Scientist: The target is an OmpH family outer membrane protein from Bacteroidota.
Target sequence: MQRTLATLTFCAAALFATAQSREIKVVDTDAMRVSATKHTELVHKTVTLDADQRAKVQEVYMNYERQLDGLNQRFEIGGLSKEEREAEMAPQWASLERMVDEQLATILNPEQLGKWQEARR
Starting nanobody, numbered straight along the chain like the target: QVQLVESGGGLVQAGGSLRLSCAASGRTFVVYNMGWFRQAPGKERESVAAINLIRDTTHYADSVKGRFTISRDNSKNTVYLQMNSLKPEDTAVYYCAASKSLGYFGAEGYDYWGQGTQVTVSS

Structure prediction before any mutation:
């Protein structure tokens, strides 16, 4: 019993430690910065941002990339298939999109927001 | 309105290759994902391949992995599906689709659809 319990505890501890060592940690990467920059360039091309707006929009998309990475890491740990993950995570992805839209609406003036919404329509 | 126009379909022998193209036209628009779907007679439409236009990441149905390749040109106006080692079961109408969603790739998340192009693979 003691040897069997220690073996199960070791295996459980190893699995738990592996799960804990793979727990969500989001660190900014060059890929995320490239993606955020491409998103920002698309907004700029569509509505023409000033320098202050450009910096704020860049940060909106950096935050989006961090949250998306966190969501994706969570589902890799969970072992769901890609299709199951997409279905289970769809509302969370929609929530992130809504957050981006709301943050852009606080940065863009009414004319810019109208152009952005038209391009997205 | 955005319009997607597929081309490159046709009749081909099993083992052959085809390259489908999808050109986006119309007013300026912002989409994040483009993909190919197919529908065989009597079957539901199914996802074949998709590409994220910001990250250039790709996704494939298991039934086509290693045989089909999705790509795009640098202008982002055209998406391609290179189909190699074609089998009779690949016979279907192939549809191009585009999505406004940042992260959603399911069929229900595609907002624009082309008219479809027929691919027929004879044995």
């Amino acid at each position: 019993m003691q040897r069997t319990l220690a073996t199960l505890t070791f295996c459980a501890a190893a699995l738990f430690a592996t799960a804990q060592s793979r727990e969500i940690k989001v660190v900014d990467t060059d890929a995320m910065r490239v993606s955020a920059t491409k998103h920002t360039e698309l907004v700029h091309k569509t509505v023409t941002l000033d320098a202050d707006q450009r910096a704020k929009v860049q940060e909106v998309y950096m935050n989006y990339e961090r949250q998306l990475d966190g969501l994706n890491q969570r589902f890799e740990i969970g072992g769901l298939s890609k299709e199951e993950r997409e279905a289970e995570m769809a509302p969370q992805w929609a929530s992130l999109e809504r957050m981006v839209d709301e943050q852009l609406a606080t940065i863009l003036n009414p004319e810019q927001l109208g152009k952005w919404q038209e391009a997205r329509r | 309105q955005v319009q997607l126009v597929e081309s490159g379909g046709g009749l081909v022998q099993a083992g052959g290759s085809l390259r489908l193209s999808c050109a986006a036209s119309g007013r300026t628009f912002v989409v994040y994902n483009m993909g190919w779907f197919r529908q065989a007679p009597g079957k539901e439409r199914e996802s074949v391949a998709a590409i994220n236009l910001i990250r250039d990441t790709t996704h494939y149905a298991d039934s086509v992995k290693g045989r089909f390749t999705i790509s795009r040109d640098n202008s982002k106006n055209t998406v391609y599906l290179q189909m190699n080692s074609l089998k009779p079961e690949d016979t279907a109408v192939y549809y191009c689709a585009a999505s406004k969603s940042l992260g959603y790739f399911g069929a229900e998340g595609y907002d624009y659809w082309g008219q479809g192009t027929q691919v027929t693979v004879s044995s």

Colleague: Nothing here has been tested at the bench; the structures, and every effect on binding, are a model's predictions.

Scientist: The first mutant carries S101L. What does the binder's S101 do before the change?

Colleague: S101 sits in CDR3 and makes only slight contact with the target's E97. With leucine there, the mutant scores far below the starting design, which stays the current lead. The model finds no placement it trusts, so there are no new contacts to read. A likely reason is that leucine offers a greasy side chain where the nearest target residue is charged.

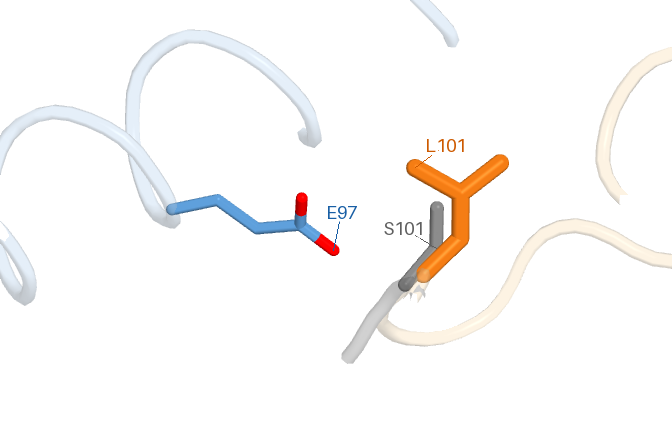
S101L in the binder, laid onto the earlier design's pose, with the old side chain in gray, the new one in orange and the target's E97 in blue. In every panel, a dashed line is a polar contact in that particular model; only those that persist from model to model count as bonds in the text.

Scientist: Same position, different side chain: S101R. Where does that land?

Colleague: The starting point is again a serine that just grazes target E97. This time predicted affinity rises, and S101R is carried forward as the current lead. R101 itself still touches E97 only lightly, while the binder's Y104, also in CDR3, now packs against target E86 and W93. Arginine's positive charge probably suits the acidic E97 better than leucine's greasy chain does.

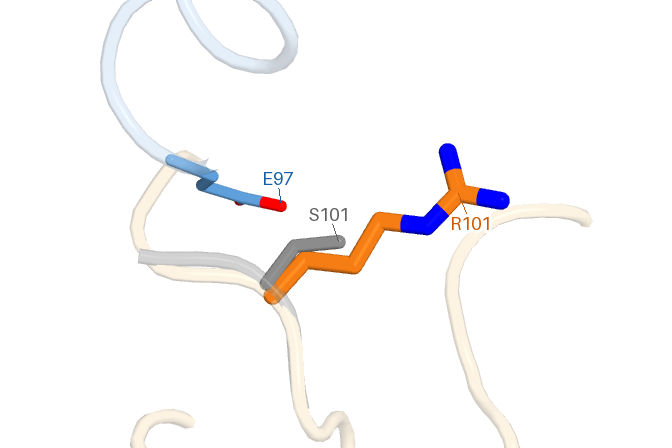
S101R in the binder, beside the target's E97.

Scientist: Now V30L, on the current lead. What is V30 holding?

Colleague: V30, in CDR1, packs against the target's L42, W116 and R120, and its backbone hydrogen-bonds the backbone of A119. The change is predicted to weaken binding, so V30 stays. L30 rests on A119, and its backbone bonds to R120 instead. Binder F29 and Y32 both gain contact with L42, but D56 loses its salt bridge with target K38, and L102 loses its backbone hydrogen bond to E97. Leucine is as greasy as valine but larger, so the loop may have to shift to fit it.

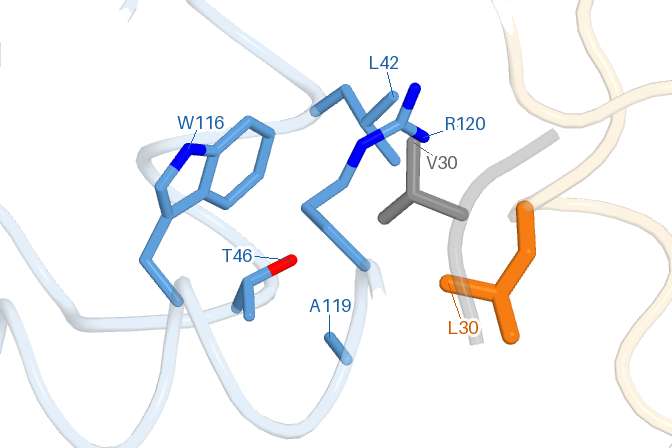
V30L in the binder, with the target's L42, T46, W116, A119 and R120.

Scientist: Three changes together: V30E, L102H and Y104D. What are the old residues doing?

Colleague: V30 has the CDR1 contacts just described. In CDR3, L102 packs against the target's Y64 and E97 and hydrogen-bonds E97 through its backbone, while Y104 lies against E86 and W93. The mutant scores far below the current lead, with no reliable pose to inspect. One plausible problem is D104, which would bring a negative charge towards the target's negative E86, but the three changes can't be separated.

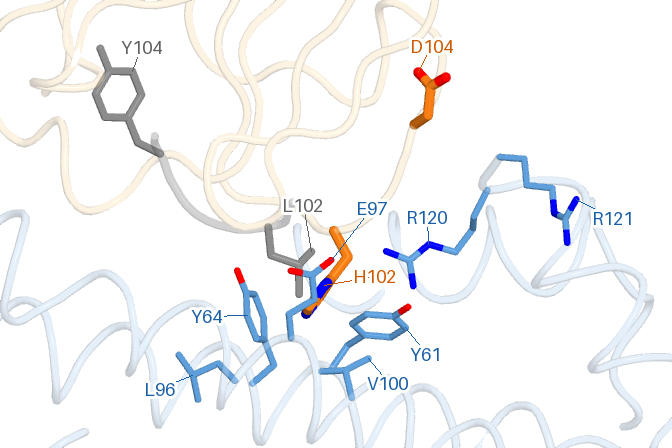
L102H and Y104D in the binder, with the target's Y61, Y64, L96, E97, V100, R120 and R121.

Scientist: Next, F29V, Y32H and Y112F on the same lead.

Colleague: In CDR1, F29 brushes target A119 and Y32 packs against H39 and R120. At the far end of CDR3, Y112's side chain hydrogen-bonds the backbone of target R121. Predicted affinity falls steeply, and the model again commits to no pose. Phenylalanine lacks tyrosine's hydroxyl, so Y112F probably gives up that hydrogen bond, though the other two changes may matter as much.

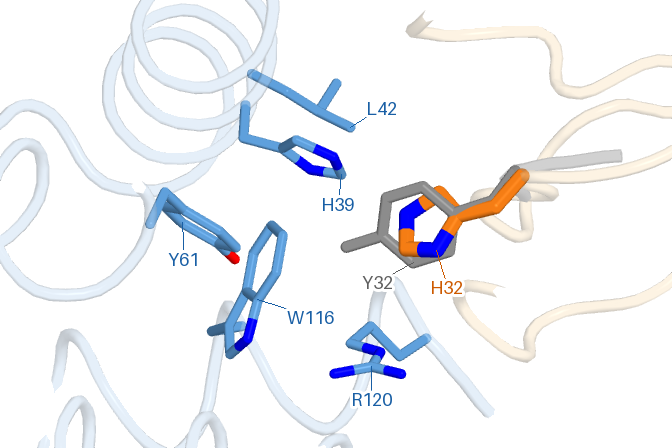
Y32H in the binder, with the target's H39, L42, Y61, W116 and R120.

Scientist: And T28R, V30Q and R55H together?

Colleague: T28 makes faint contact with target A119, V30 fills its greasy spot by L42 and W116, and R55, in CDR2, forms a salt bridge with the target's E65. This mutant is predicted to bind much more weakly than the current lead, and its pose is too uncertain to interpret. Histidine is mostly uncharged at neutral pH, so R55H may cost the salt bridge. Which change hurts most remains open.

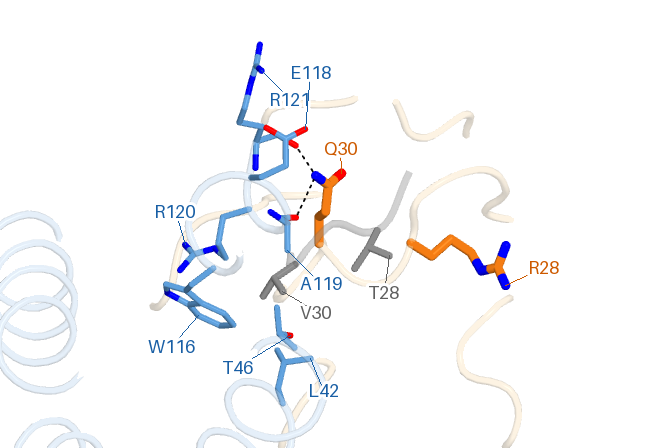
T28R and V30Q in the binder, with the target's L42, T46, W116, E118, A119, R120 and R121.

Scientist: F29D alone, then. F29 only brushes A119, as you say.

Colleague: Yes, a light touch. Even so, the mutant scores below the current lead, and F29 is kept. D29 now grazes target L42. Next door, V30 loses its packing on W116 and R120 and its backbone bond to A119, while Y32 gains L42, K100's side chain gains a bond to the backbone of R121, and L102 gains V100. The loss around V30 seems the likelier cause, since D29 itself touches so little.

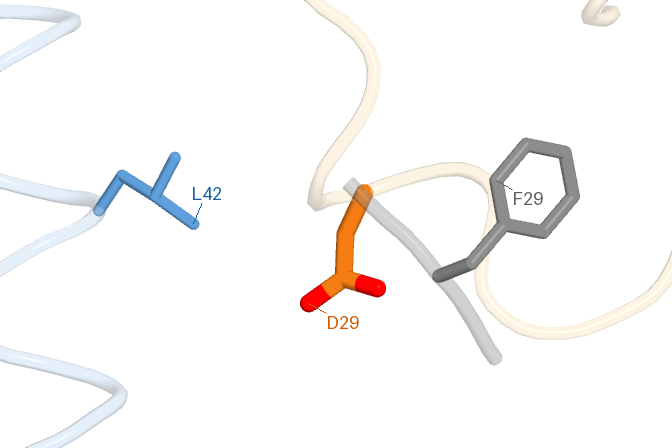
F29D in the binder, with the old binder laid onto the new pose, near the target's L42.

Scientist: Now a pair in CDR3: G103R with D111G.

Colleague: G103 lightly touches the target's W93, and D111 has no lasting contact with the target. The pair is predicted to weaken binding, and neither change is kept. R103 does reach further, packing against L68 and W93, and V30 and Y32 gain contacts with A119 and L42. Y104, however, loses E86. That loss may contribute, but on balance the contacts don't explain the drop.

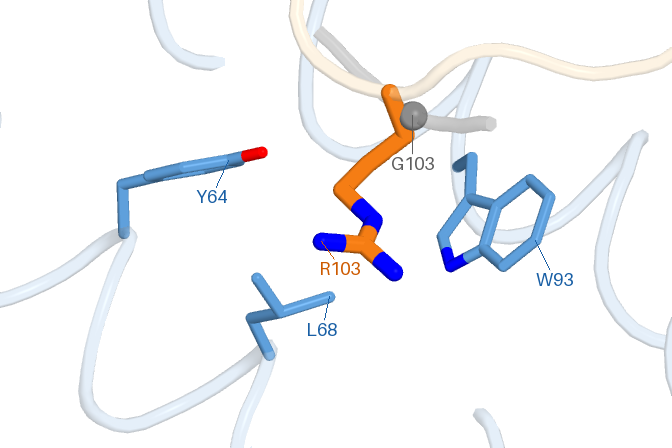
G103R in the binder, with the target's L68, W93 and Y64.

Scientist: What about Y32F, which only removes a hydroxyl?

Colleague: Y32 packs against target H39 and R120. With phenylalanine, predicted affinity falls, so the tyrosine remains. F32 keeps H39 but trades R120 for L42, and V30 picks up A119. Losing the polar hydroxyl may loosen the hold near charged R120, though the contacts give only a weak case for it.

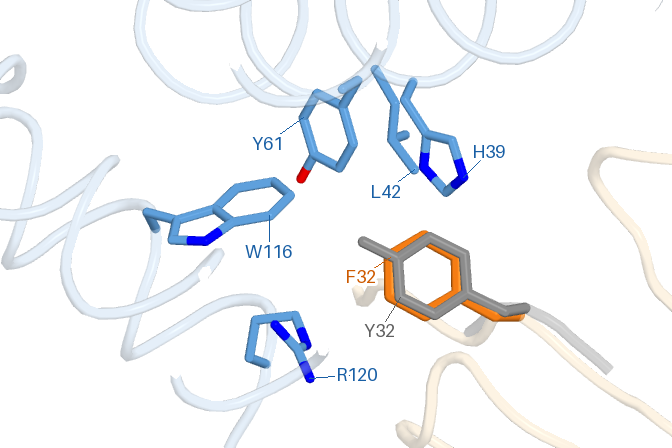
Y32F in the binder, with the target's H39, L42, Y61, W116 and R120.

Scientist: F105L, in CDR3?

Colleague: F105 packs against the target's A90 and W93. This mutant scores level with the current lead, which therefore stands. L105 keeps both contacts, although neighbouring Y104 loses E86 and W93. Leucine is also greasy, which probably lets it serve in much the same way.

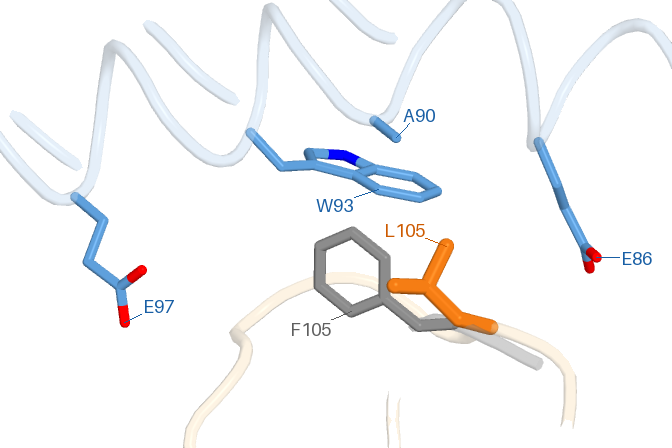
F105L in the binder, with the target's A90, W93, E86 and E97.

Scientist: Another triple: D56N, L102F and Y112K.

Colleague: D56, in CDR2, forms a salt bridge with target K38. L102 covers Y64 and E97 and bonds to E97 through its backbone, and Y112's side chain holds the backbone of R121. Together the changes score below the current lead and are dropped. N56 merely grazes K38, and K112 has no stable contact. F102 spreads over Y61, Y64, E97 and V100 but without the backbone bond. Asparagine carries no charge, so the lost salt bridge is a fair suspect, but not an isolated one.

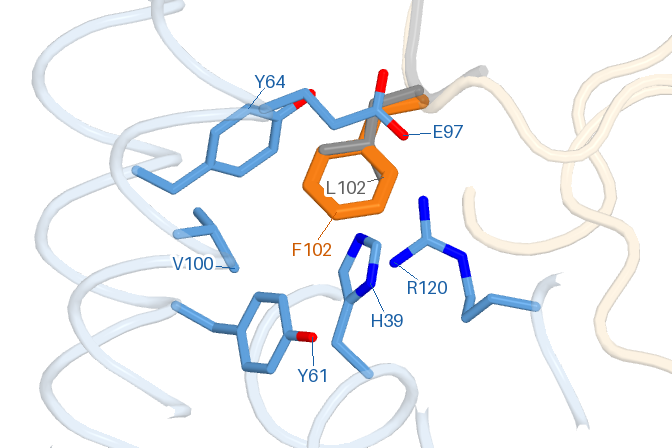
L102F in the binder, with the target's Y61, Y64, E97, V100, H39 and R120.

Scientist: Y32V plus R55I, still on the S101R lead?

Colleague: Yes. Y32 has H39 and R120, and R55 has its salt bridge with target E65. The pair is predicted to weaken binding severely, and no dependable pose comes out. Isoleucine has no charge to offer E65, which probably hurts, but Y32V changes at the same time.

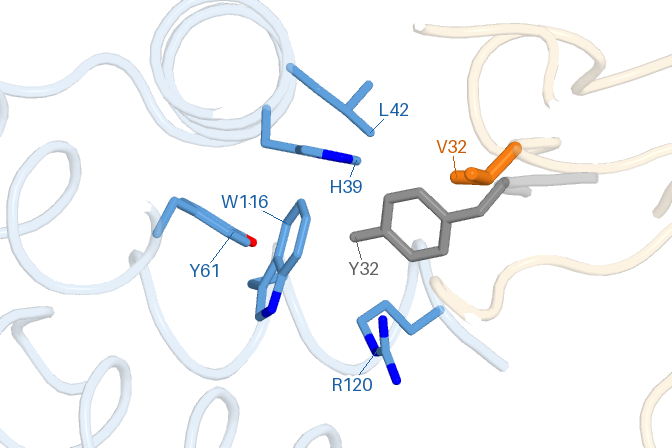
Y32V in the binder, with the target's H39, L42, Y61, W116 and R120.

Scientist: Then F29Y, K100Q and F105M.

Colleague: F29 makes its slight contact with A119, and F105 packs against A90 and W93. K100, in CDR3, packs on target R120 and bonds to it through its backbone, while its side chain bonds to R120's backbone. The mutant falls far short of the current lead, without a trustworthy pose. Glutamine is shorter than lysine, so K100Q may fail to reach the same partner. Again, the triple doesn't say which change is to blame.

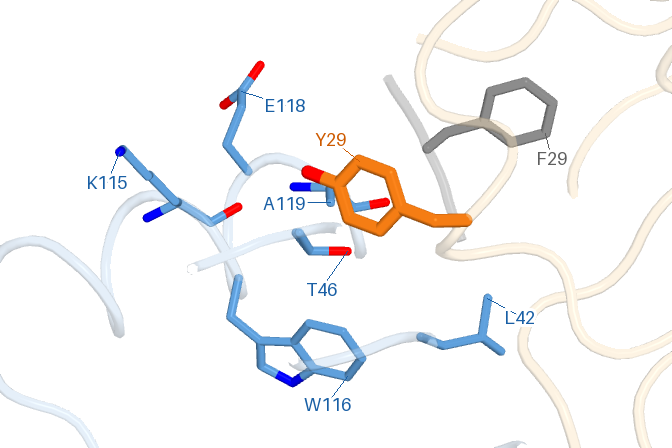
F29Y in the binder, laid onto the earlier design's pose, with the target's L42, T46, K115, W116, E118 and A119.

Scientist: F29D, V30L and Y104P in one mutant. What is at stake?

Colleague: F29's faint touch on A119, V30's packing on L42, W116 and R120 with its backbone bond to A119, and Y104's contacts with E86 and W93. The combination scores above the current lead, so all three changes join S101R in the new one. L30 now packs against L42, W116, A119 and R120; D29 grazes L42; P104 touches nothing steadily. Elsewhere, K100's side chain switches from the backbone of R120 to that of A119, R101 packs on E97, and L102 adds V100, while D56 loses K38. The larger greasy L30 seems well used here. F29D and V30L each score lower alone, so the gain depends on the combination, and Y104P has no test of its own.

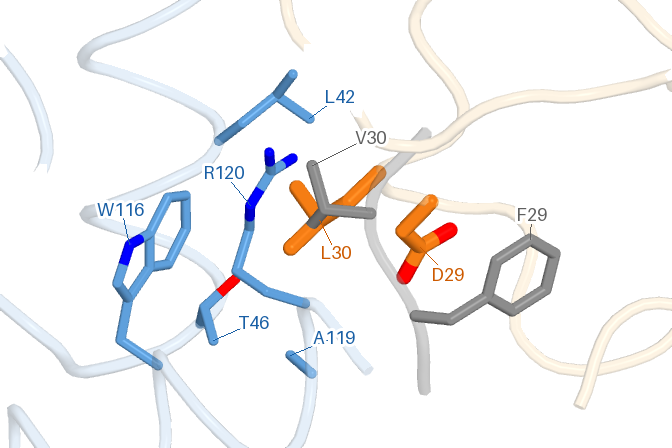
F29D and V30L in the binder, with the target's L42, T46, W116, A119 and R120.

Scientist: On that lead, Y32L with G103R?

Colleague: Y32 still packs against H39 and R120, and G103 still only brushes W93. Predicted affinity rises again, and both changes are carried forward. L32 keeps H39 alone, and R103 packs on W93. Q1, at the nanobody's start, gains a side-chain bond to the backbone of target R121, and R55 adds S35, while R101 no longer packs on E97. Arginine's long side chain can cover W93 where glycine has none, but the pair doesn't show how much each change adds.

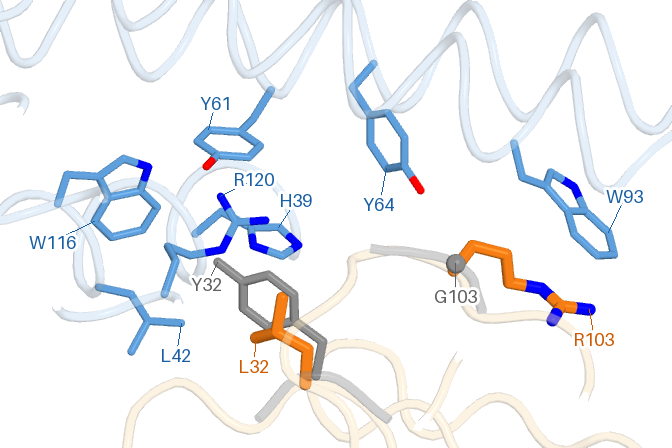
Y32L and G103R in the binder, with the target's H39, W93, L42, Y61, Y64, W116 and R120.

Scientist: Position 105 once more, now F105W.

Colleague: In this lead, F105 packs against target E86, A90 and W93. Tryptophan leaves the predicted strength essentially unchanged, so F105 stays. W105 keeps all three contacts, and the one loss is Q1's bond to R121. Both side chains are aromatic and greasy, which likely makes them interchangeable here.

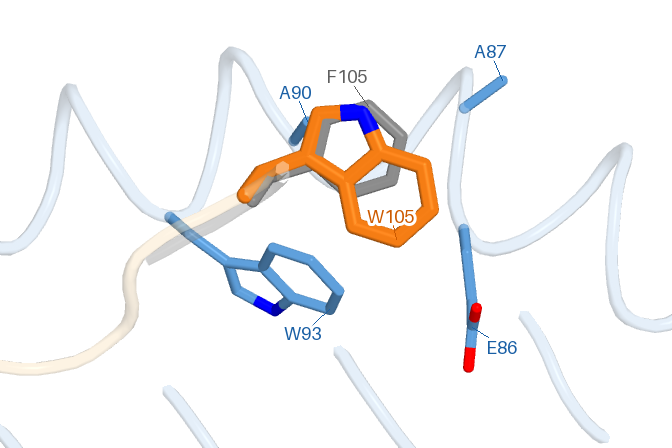
F105W in the binder, with the target's E86, A90, W93 and A87.

Scientist: L102R, by itself?

Colleague: L102 packs against target Y64, E97 and V100, and its backbone bonds to E97. Arginine is predicted to weaken binding drastically, and the pose is no longer credible. Although E97 is acidic, a charged side chain probably sits poorly where Y64 and V100 favour a greasy one.

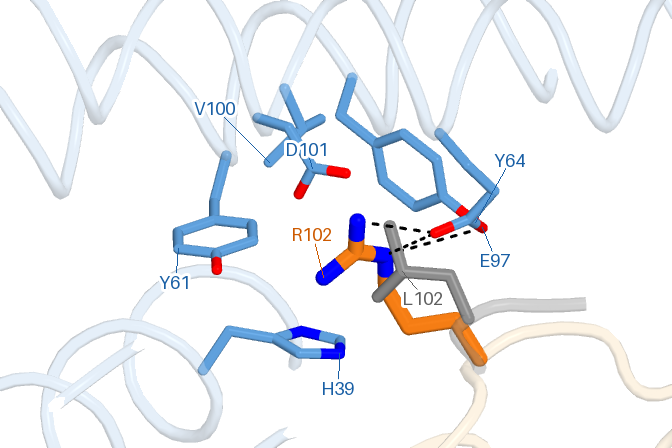
L102R in the binder, with the target's Y64, E97, V100, H39, Y61 and D101.

Scientist: And L30V with R101S, which puts the starting residues back at both positions?

Colleague: L30 packs against L42, W116, A119 and R120, and R101 lightly touches E97. The mutant scores far below the current lead, so both residues stay as they are. V30 barely meets A119, while S101 gains a hydrogen bond to E97. Q1 loses R121, R55 loses S35, and K100 moves back from A119's backbone to R120's, also packing on R121. Valine is smaller and probably fills the greasy spot less well, though R101S may share the blame.

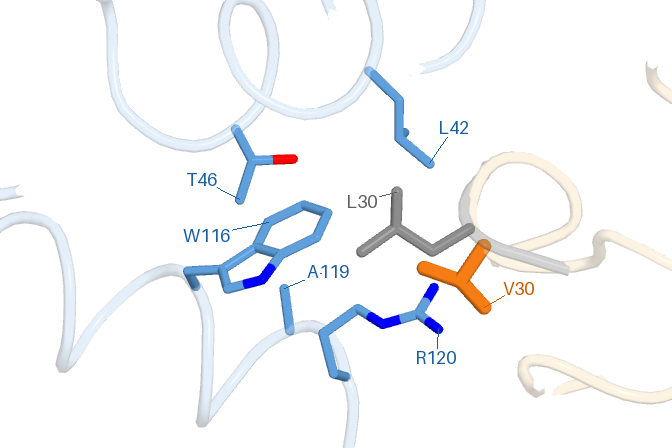
L30V in the binder, with the target's L42, T46, W116, A119 and R120.

Scientist: So which design finishes on top?

Colleague: The one with F29D, V30L, Y32L, S101R, G103R and Y104P. It scores far above the starting design, and its predicted interface is confident.
Final design: QVQLVESGGGLVQAGGSLRLSCAASGRTDLVLNMGWFRQAPGKERESVAAINLIRDTTHYADSVKGRFTISRDNSKNTVYLQMNSLKPEDTAVYYCAASKRLRPFGAEGYDYWGQGTQVTVSS

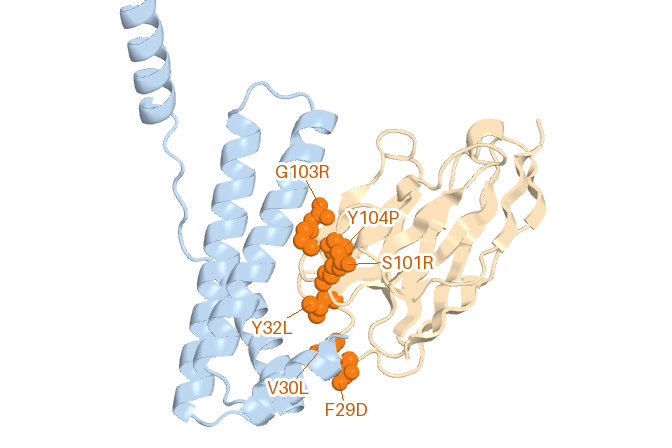
The whole final complex, with the target in pale blue, the binder in pale orange and the side chains that differ from the start as orange spheres.

Scientist: What does this target want from a binder?

Colleague: The predictions favor a greasy core flanked by well-placed charges. At 102, leucine fits against target Y64, E97 and V100; arginine alone is strongly disfavored, and histidine and phenylalanine appear only in losing combinations. At 105, a greasy side chain suits A90 and W93, with phenylalanine, tryptophan and leucine about equal.

Position 30 also wants a greasy residue by L42 and W116. Leucine does well in the final setting but not alone on the earlier lead, so its neighbours matter. Glutamate and glutamine there occur only in failing triples.

Among the charges, arginine at 101 is favored near acidic E97, and leucine is not. R55 pairs with E65, and both mutants that remove it do badly, though never in isolation. K100 and Y112 hold backbone near the target's end with their side chains; keeping them looks prudent, on similarly mixed evidence. I54, against S35, K38 and H39, is never varied.

Scientist: And the less settled positions?

Colleague: L32 and R103 succeed as a pair, while Y32F alone and G103R with D111G score lower on the earlier lead. D29 and P104 touch little and prove themselves only in combination. The predictions therefore favor keeping the greasy contacts and matched charges, avoiding charge at 102, and retesting a change when its surroundings shift.